Biochemist: What surface does this nanobody cover on its target, the restriction system protein Mrr-like N-terminal domain-containing protein from Nitrobacteraceae? I number each chain sequentially, without an antibody scheme.

Target: MKFVADRPYAKPEAAAKRLLEYALAIEDSQNRIHVEKVNCPFLFQDKASPAEYGAGIKWLIAEGLIQMHESGGHFTLTEKAKQNVC

Starting nanobody: QLQLQESGPGLVKPSETLSLTCTVSGGSITATGVRWGWIRQPPGKGLEWIGHIDNSGRTDYNPSLENRVTISVDTSKNQFSLKLSSVTAADTAVYYCARSSKSDDDHYYYYPDYRGQGTLVTVSS

Computed backbone of the complex, before any changes:
């Protein structure tokens, strides 16, 4: 039996990788990605917290993997993200 | 305390329009900095974002559904609604309404802070 750790996405990098998985699974990732396409499954399916989501997004921005629109409502994947999740 | 409640028919015939309403209590539909949205979860599948509307009436829809979706607000009833036209069995799902708010930290972004309990809509002849 696998126990889900209390907070499997507590580390920003772990949250970021999970969020990136959702973003890369979107069939047309060439266009803008609405945040709801990643935060709804992350929060409601994965049972992560808003703080974990925020930390993950900050990690993705800091690592140059996403570029968040100034509105905060959508982002694009950078070329770095499309080549590799490192 | 903000609460969201979905209402509408649980059974819709193929080719007809699915129509749902979300009643907002404990807060105002006209609040700034928020988006009022719809998401759904088909049986055994992941969540799918449908679209949202903000306090100025601007809508944004999931491109996969945008030709069939209308989201609107009735400020006098403190409600927002979903209409999904030309439904098929693939539209059978639990439908949730939700509110998303903007973060106040260094990187502005929206996240859902409230969600309704959900309502099952079955598309069947």
């Amino acid at each position: 039996m696998k126990f889900v750790a209390d907070r499997p996405y507590a580390k920003p990098e772990a949250a970021a990788k999970r969020l990136l998985e959702y973003a890369l699974a979107i069939e047309d990732s060439q266009n803008r990605i609405h945040v709801e396409k990643v935060n709804c499954p992350f929060l409601f399916q994965d049972k992560a917290s808003p703080a974990e989501y925020g930390a993950g997004i900050k990690w993705l921005i800091a690592e140059g993997l996403i570029q968040m629109h100034e509105s905060g409502g959508h982002f694009t994947l950078t070329e770095k993200a499309k080549q590799n999740v490192c | 305390q903000l609460q969201l409640q979905e209402s509408g028919p649980g059974l819709v015939k193929p080719s007809e329009t699915l129509s749902l309403t979300c009643t907002v209590s404990g807060g105002s539909i006209t609040a700034t900095g928020v988006r009022w949205g719809w998401i759904r979860q088909p049986p055994g599948k992941g969540l799918e974002w449908i679209g949202h509307i903000d306090n100025s009436g601007r809508t944004d829809y999931n491109p996969s559904l945008e030709n069939r979706v209308t989201i609107s607000v009735d400020t006098s009833k403190n409600q927002f609604s979903l209409k999904l036209s030309s439904v098929t069995a693939a539209d059978t799902a639990v439908y949730y309404c939700a509110r998303s708010s903007k973060s106040d930290d260094d990187h502005y972004y929206y996240y859902p802070d409230y969600r309704g309990q959900g309502t099952l809509v079955t598309v069947s002849s």

Structural biologist: A mostly helical face. The nanobody's framework covers target Cys40 and Phe44, CDR1 and CDR2 meet a polar patch at target Arg32, His34 and Glu36, and CDR3 lies along the helix carrying target Tyr53 and the loop around Gly72. All structures and binding effects here are computed predictions, not measurements.

Biochemist: In the binder, His52 hydrogen-bonds to target Glu36, and Tyr111 rests against target Pro50 and Tyr53. Does H52R+Y111M leave binding intact?

Structural biologist: Yes, predicted binding is essentially untouched. Arginine makes a salt bridge with Glu36 and methionine keeps both of tyrosine's partners, so each may be a fair substitute. The starting design remains the current lead.

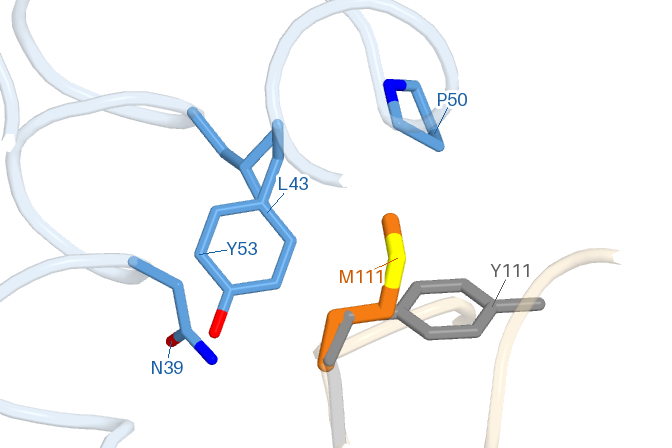
Y111M beside target Pro50 and Tyr53, with the old side chain gray, the new one orange and target residues blue. Only one of the repeated predictions is pictured each time, with dashes for its possible hydrogen bonds; the description keeps to bonds found in a majority of the models.

Biochemist: K102R+Y111L changes that tyrosine and CDR3's Lys102, which hydrogen-bonds to the backbone of target Ser71. Is binding better than the current lead's?

Structural biologist: No, predicted binding declines. Arginine only grazes Ser71, and leucine reaches target Tyr53 but misses Pro50. Either loss could be responsible.

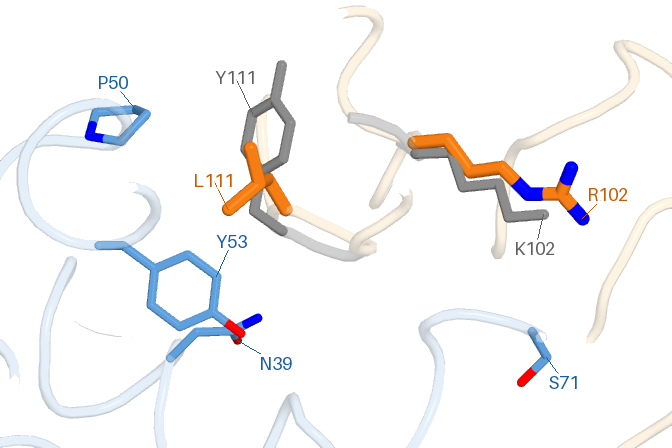
K102R+Y111L with target Pro50, Tyr53 and Ser71.

Biochemist: CDR2's Asp60 forms a salt bridge with target Arg32 and a hydrogen bond with His34, while CDR3's Tyr109 covers target Tyr53, Gly54, Ile57 and Met68. Does D60W+Y109I improve binding?

Structural biologist: No, it is predicted to make binding worse. Tryptophan leans on His34 without either polar link, and isoleucine loses Gly54 and Met68. Both swaps may contribute.

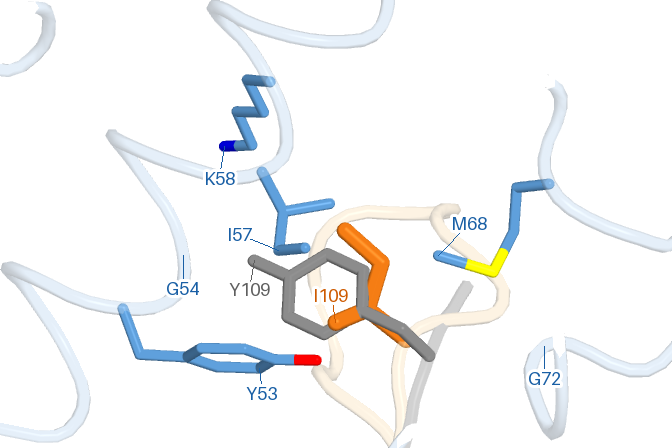
Y109I among target Tyr53, Gly54, Ile57 and Met68.

Biochemist: Ser101 in CDR3 has no lasting contact with the target. Could S101K weaken the interaction?

Structural biologist: Unlikely; it is expected to stay similar. Lysine finds no partner either, which probably explains the indifference.

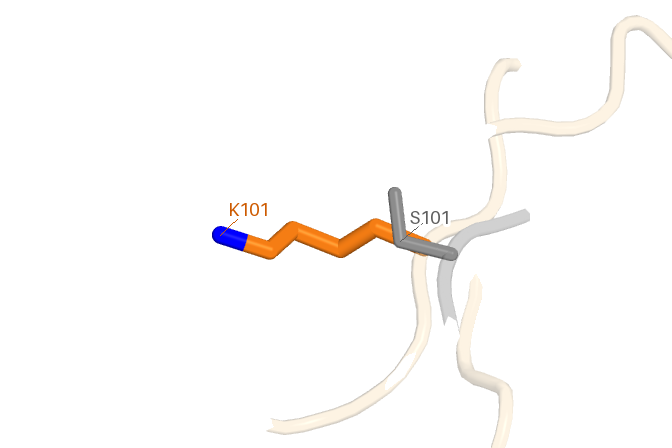
S101K, with no target residue near enough to draw.

Biochemist: CDR3's Asp106 also lacks a steady partner. Does D106I leave binding intact?

Structural biologist: Yes, modelled binding is about the same. Isoleucine makes no stable contact, and its neighbors' gains and losses may cancel. The current lead stands.

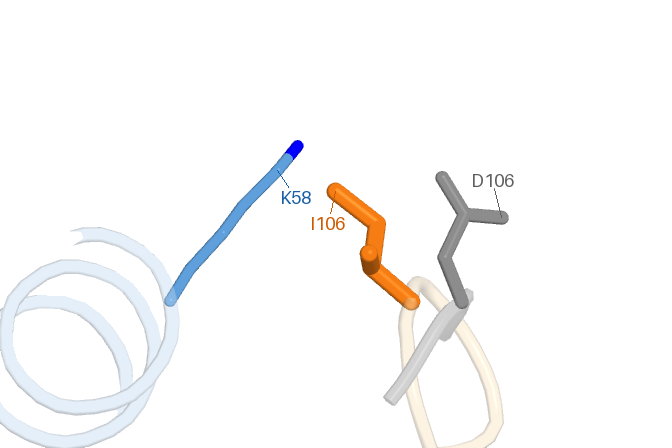
D106I near target Lys58.

Biochemist: Arg35 in CDR1 forms a salt bridge with target Glu36. Does the R35P mutant bind better than the current lead?

Structural biologist: No, computed binding declines. Proline makes no steady contact. The missing bridge may be the cost, though proline could also strain the backbone.

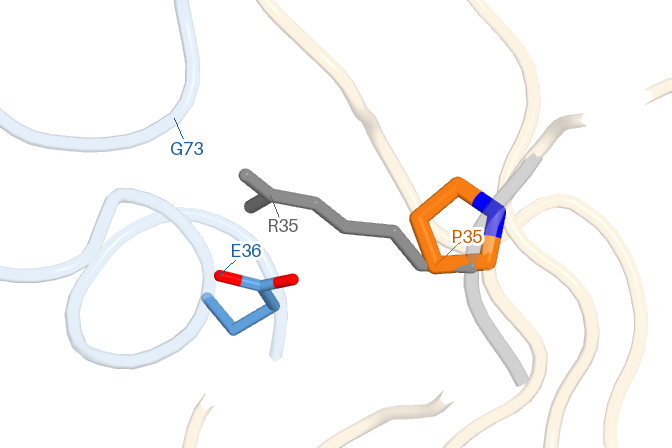
R35P with target Glu36 and Gly73.

Biochemist: D106I+Y108I replaces the unpartnered Asp106 and CDR3's Tyr108, which brushes target Met68 and Gly72. Does it improve binding?

Structural biologist: Yes, predicted binding improves, and this becomes the current lead. Binder Ile106 still has no partner, and Ile108 only skims target Met68, Glu70, Ser71 and Gly72. Since D106I alone is neutral, Y108I seems to matter, by itself or in combination, but the contacts don't show why.

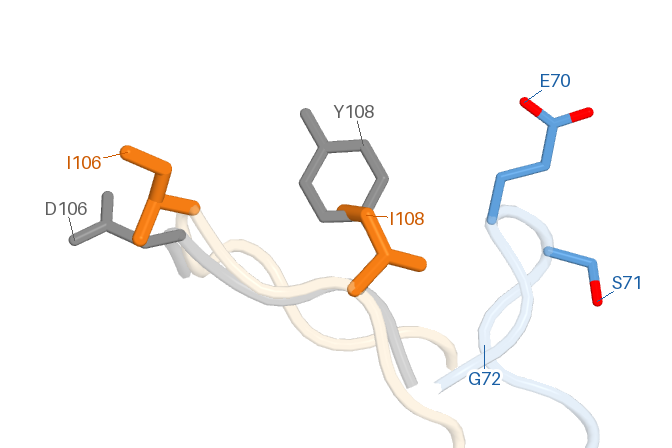
D106I+Y108I with target Glu70, Ser71 and Gly72.

Biochemist: CDR3's Tyr110 makes backbone hydrogen bonds with target Asn39 and Gly72, and lies against that glycine. Could Y110F weaken the interaction?

Structural biologist: Yes, the predicted loss is large. The mutant cannot be placed reliably on the target, so its contacts are unknown. Only a hydroxyl is removed, suggesting that this group matters, though the backbone bonds alone don't explain it.

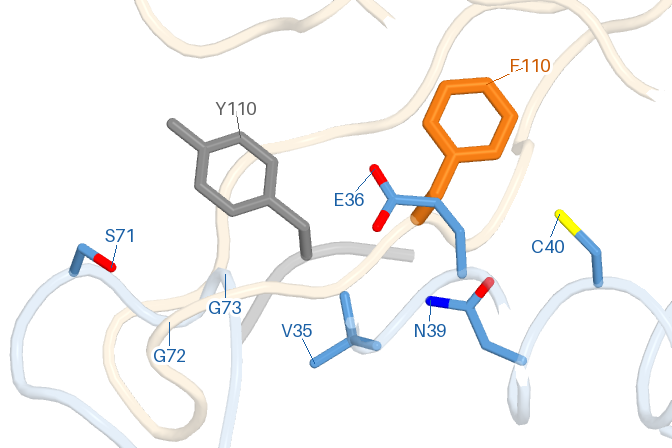
Y110F laid onto the earlier design's pose, near target Glu36, Asn39 and Gly72.

Biochemist: In the current lead, Asp60 touches and hydrogen-bonds to target His34. Does D60H leave binding intact?

Structural biologist: No, it impairs predicted binding. Histidine still touches His34 but loses the hydrogen bond. A small carboxylate probably suits this spot near target Arg32 better.

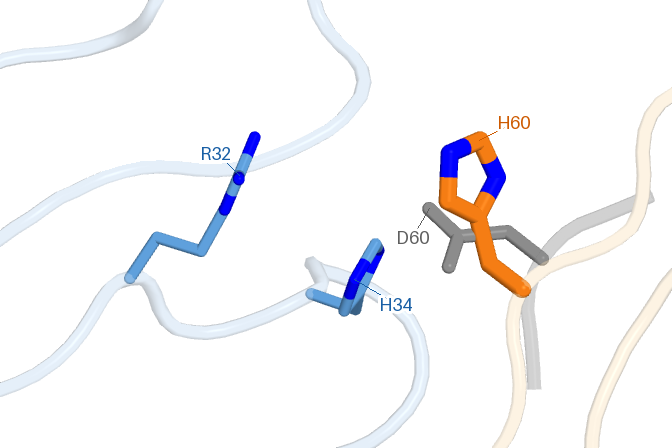
D60H beside target Arg32 and His34.

Biochemist: His107 in CDR3 sits against target Ile61. Compared with the current lead, does H107G bind better?

Structural biologist: Yes, modelled binding improves, and the swap is carried forward. Glycine has no steady contact, but binder Ile106 now meets target Pro50, and binder Asn62 and Lys102 hydrogen-bond to target Lys37 and Ser71, respectively. Glycine may let the loop settle better, outweighing a lost salt bridge between binder Asp105 and target Lys58.

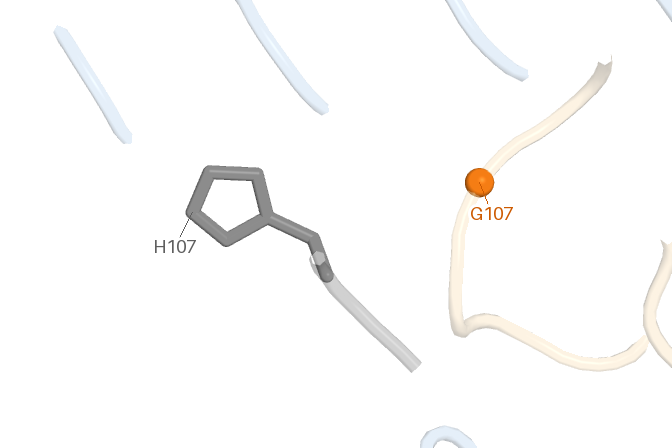
H107G, with the old binder laid onto the new pose.

Biochemist: Binder Asp60 still hydrogen-bonds to target His34. Does D60L improve binding?

Structural biologist: No, predicted binding is worse. Leucine keeps the contact without the hydrogen bond, like histidine and tryptophan, so packing alone seems insufficient here.

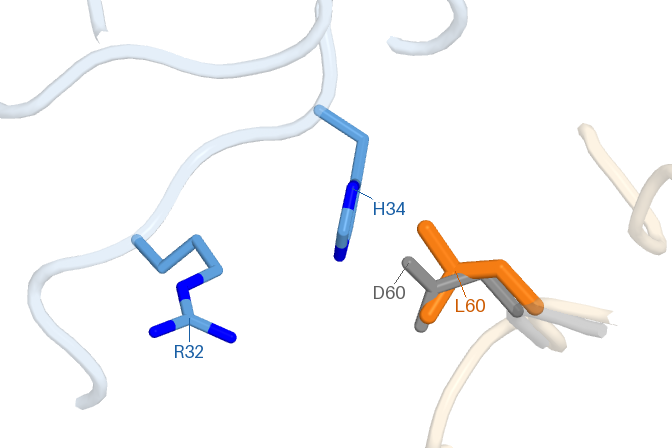
D60L beside target Arg32 and His34.

Biochemist: And binder His52, with its hydrogen bond to target Glu36: could H52S weaken the interaction?

Structural biologist: Yes, it is expected to weaken it greatly. Serine retains that bond, so the contacts don't readily explain the drop. Since arginine is tolerated in a double mutant, side-chain size may matter.

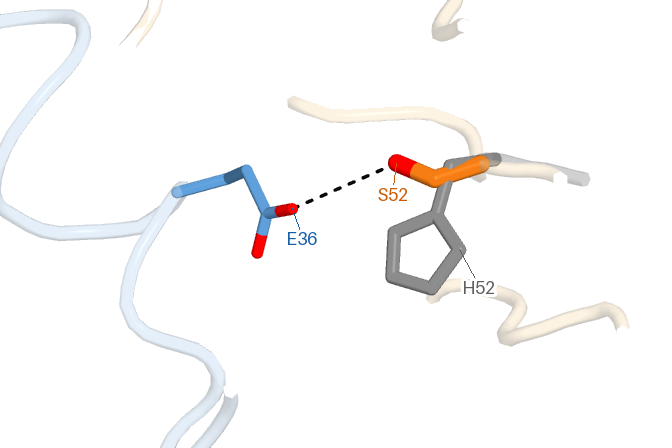
H52S beside target Glu36.

Biochemist: Does Y111W, which enlarges the binder's ring against target Pro50 and Tyr53, leave binding intact?

Structural biologist: No, it severely impairs computed binding. Tryptophan keeps both partners and adds target Leu43, while binder Ile106 loses target Ala51. The larger ring may fit awkwardly despite touching more.

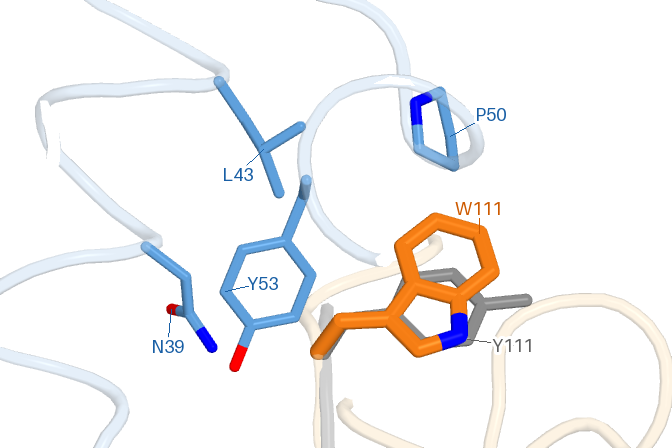
Y111W among target Leu43, Pro50 and Tyr53.

Biochemist: Binder Ile108 only grazes target Ser71 and Gly72. Does I108G bind better than the current lead?

Structural biologist: Yes, predicted binding improves, making this the current lead. Glycine grazes the same residues, while binder Ile106 trades target Ala51 for Tyr53. Removing a side chain that does little may free the loop to pack better elsewhere.

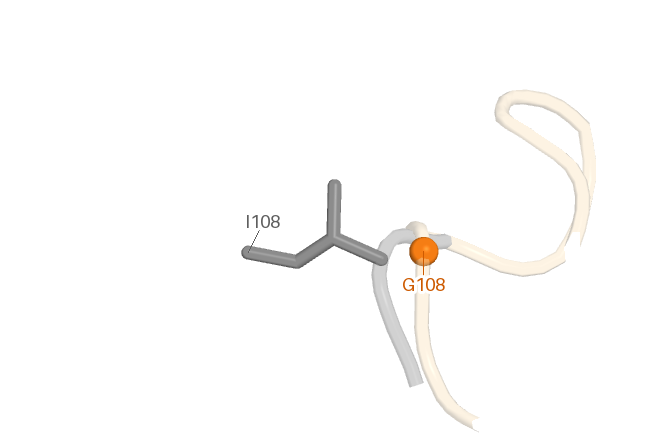
I108G, with no target residue near enough to draw.

Biochemist: Binder Tyr109 now spans target Tyr53, Ile57, Lys58, Ile61 and Met68. Does Y109Q improve binding?

Structural biologist: No, modelled binding worsens. Glutamine loses Lys58 and Ile61. A broad aromatic ring probably covers this largely nonpolar patch better than a slim amide.

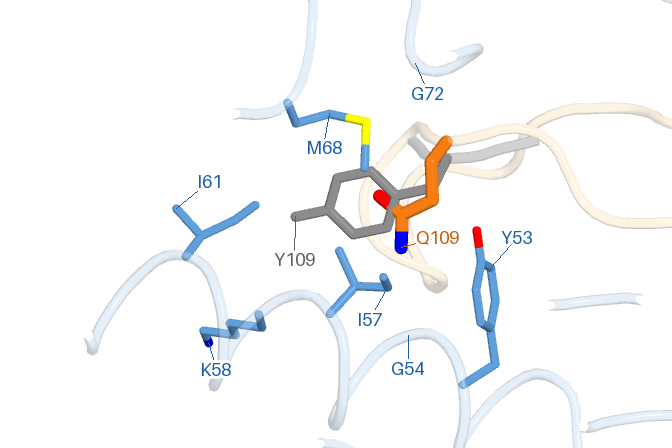
Y109Q among target Tyr53, Ile57, Lys58, Ile61 and Met68.

Biochemist: In CDR3, Ile106 contacts target Pro50 and Tyr53, and Pro112 nestles against target Leu43 and Phe44. Could I106F+P112K weaken the interaction?

Structural biologist: Yes, it is predicted to weaken sharply. Phenylalanine shifts to target Gly54, lysine scarcely reaches Phe44, and binder Tyr109 loses target Tyr53 and Lys58. Extra bulk in the loop or a charge on a hydrophobic patch could each be responsible.

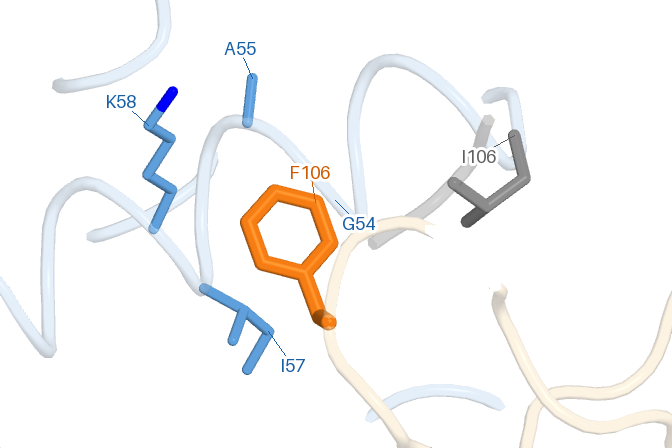
I106F near target Gly54, Ala55, Ile57 and Lys58, with the old binder laid onto the new pose.

Biochemist: Binder Tyr111 still rests on target Pro50 and Tyr53. With Gly108 now in the loop, does Y111W leave binding intact?

Structural biologist: No, it impairs predicted binding. Tryptophan again adds target Leu43, but even the more flexible loop apparently accommodates it poorly.

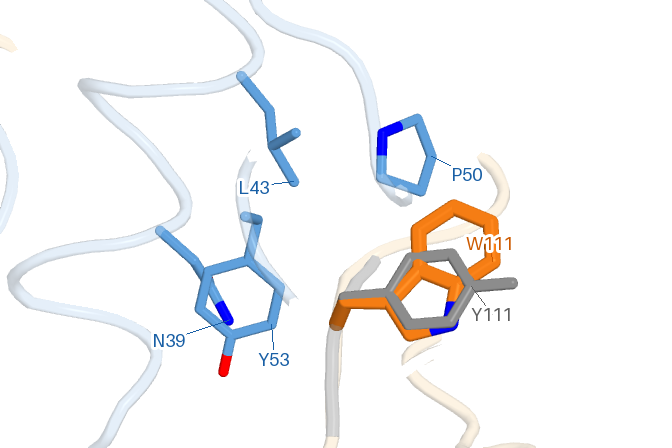
Y111W with target Asn39, Leu43, Pro50 and Tyr53.

Biochemist: Which design comes out best overall?

Structural biologist: The one carrying D106I+H107G+Y108G relative to the start. Its predicted binding is far better, and its interface is modelled with confidence.

Its sequence: QLQLQESGPGLVKPSETLSLTCTVSGGSITATGVRWGWIRQPPGKGLEWIGHIDNSGRTDYNPSLENRVTISVDTSKNQFSLKLSSVTAADTAVYYCARSSKSDDIGGYYYPDYRGQGTLVTVSS

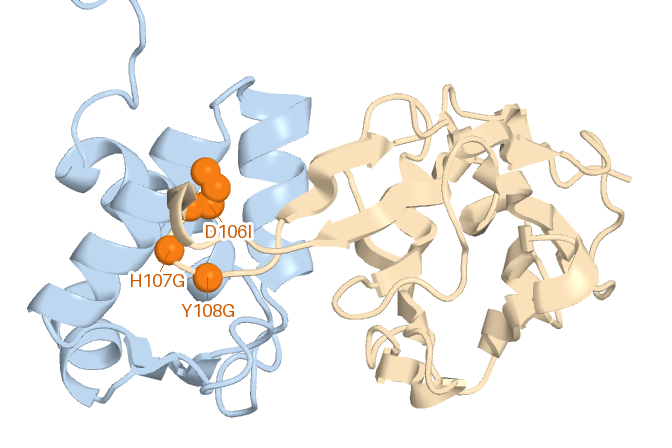
The final complex, with the target pale blue, the binder pale orange and side chains that differ from the start as orange spheres.

Biochemist: So what does this target want from a binder?

Structural biologist: The predictions favor nonpolar and aromatic cover for the helix around target Tyr53, supplied by binder Ile106, Tyr109 and Tyr111, with glycines at 107 and 108 probably helping the loop settle. Binder Pro112 covers target Leu43 and Phe44. Framework Ile39, Leu47, Trp49 and Arg115 extend the interface, though no mutant tests them.

They also favor keeping binder Tyr110 with its hydroxyl, His52 facing target Glu36, Arg35 near that same acid, and Asp60 beside target His34, although the last two don't hold their polar bonds in every model. They argue against phenylalanine at binder position 110, tryptophan at 111, glutamine at 109, serine at 52, proline at 35, bulkier uncharged residues at 60, and the I106F+P112K pair.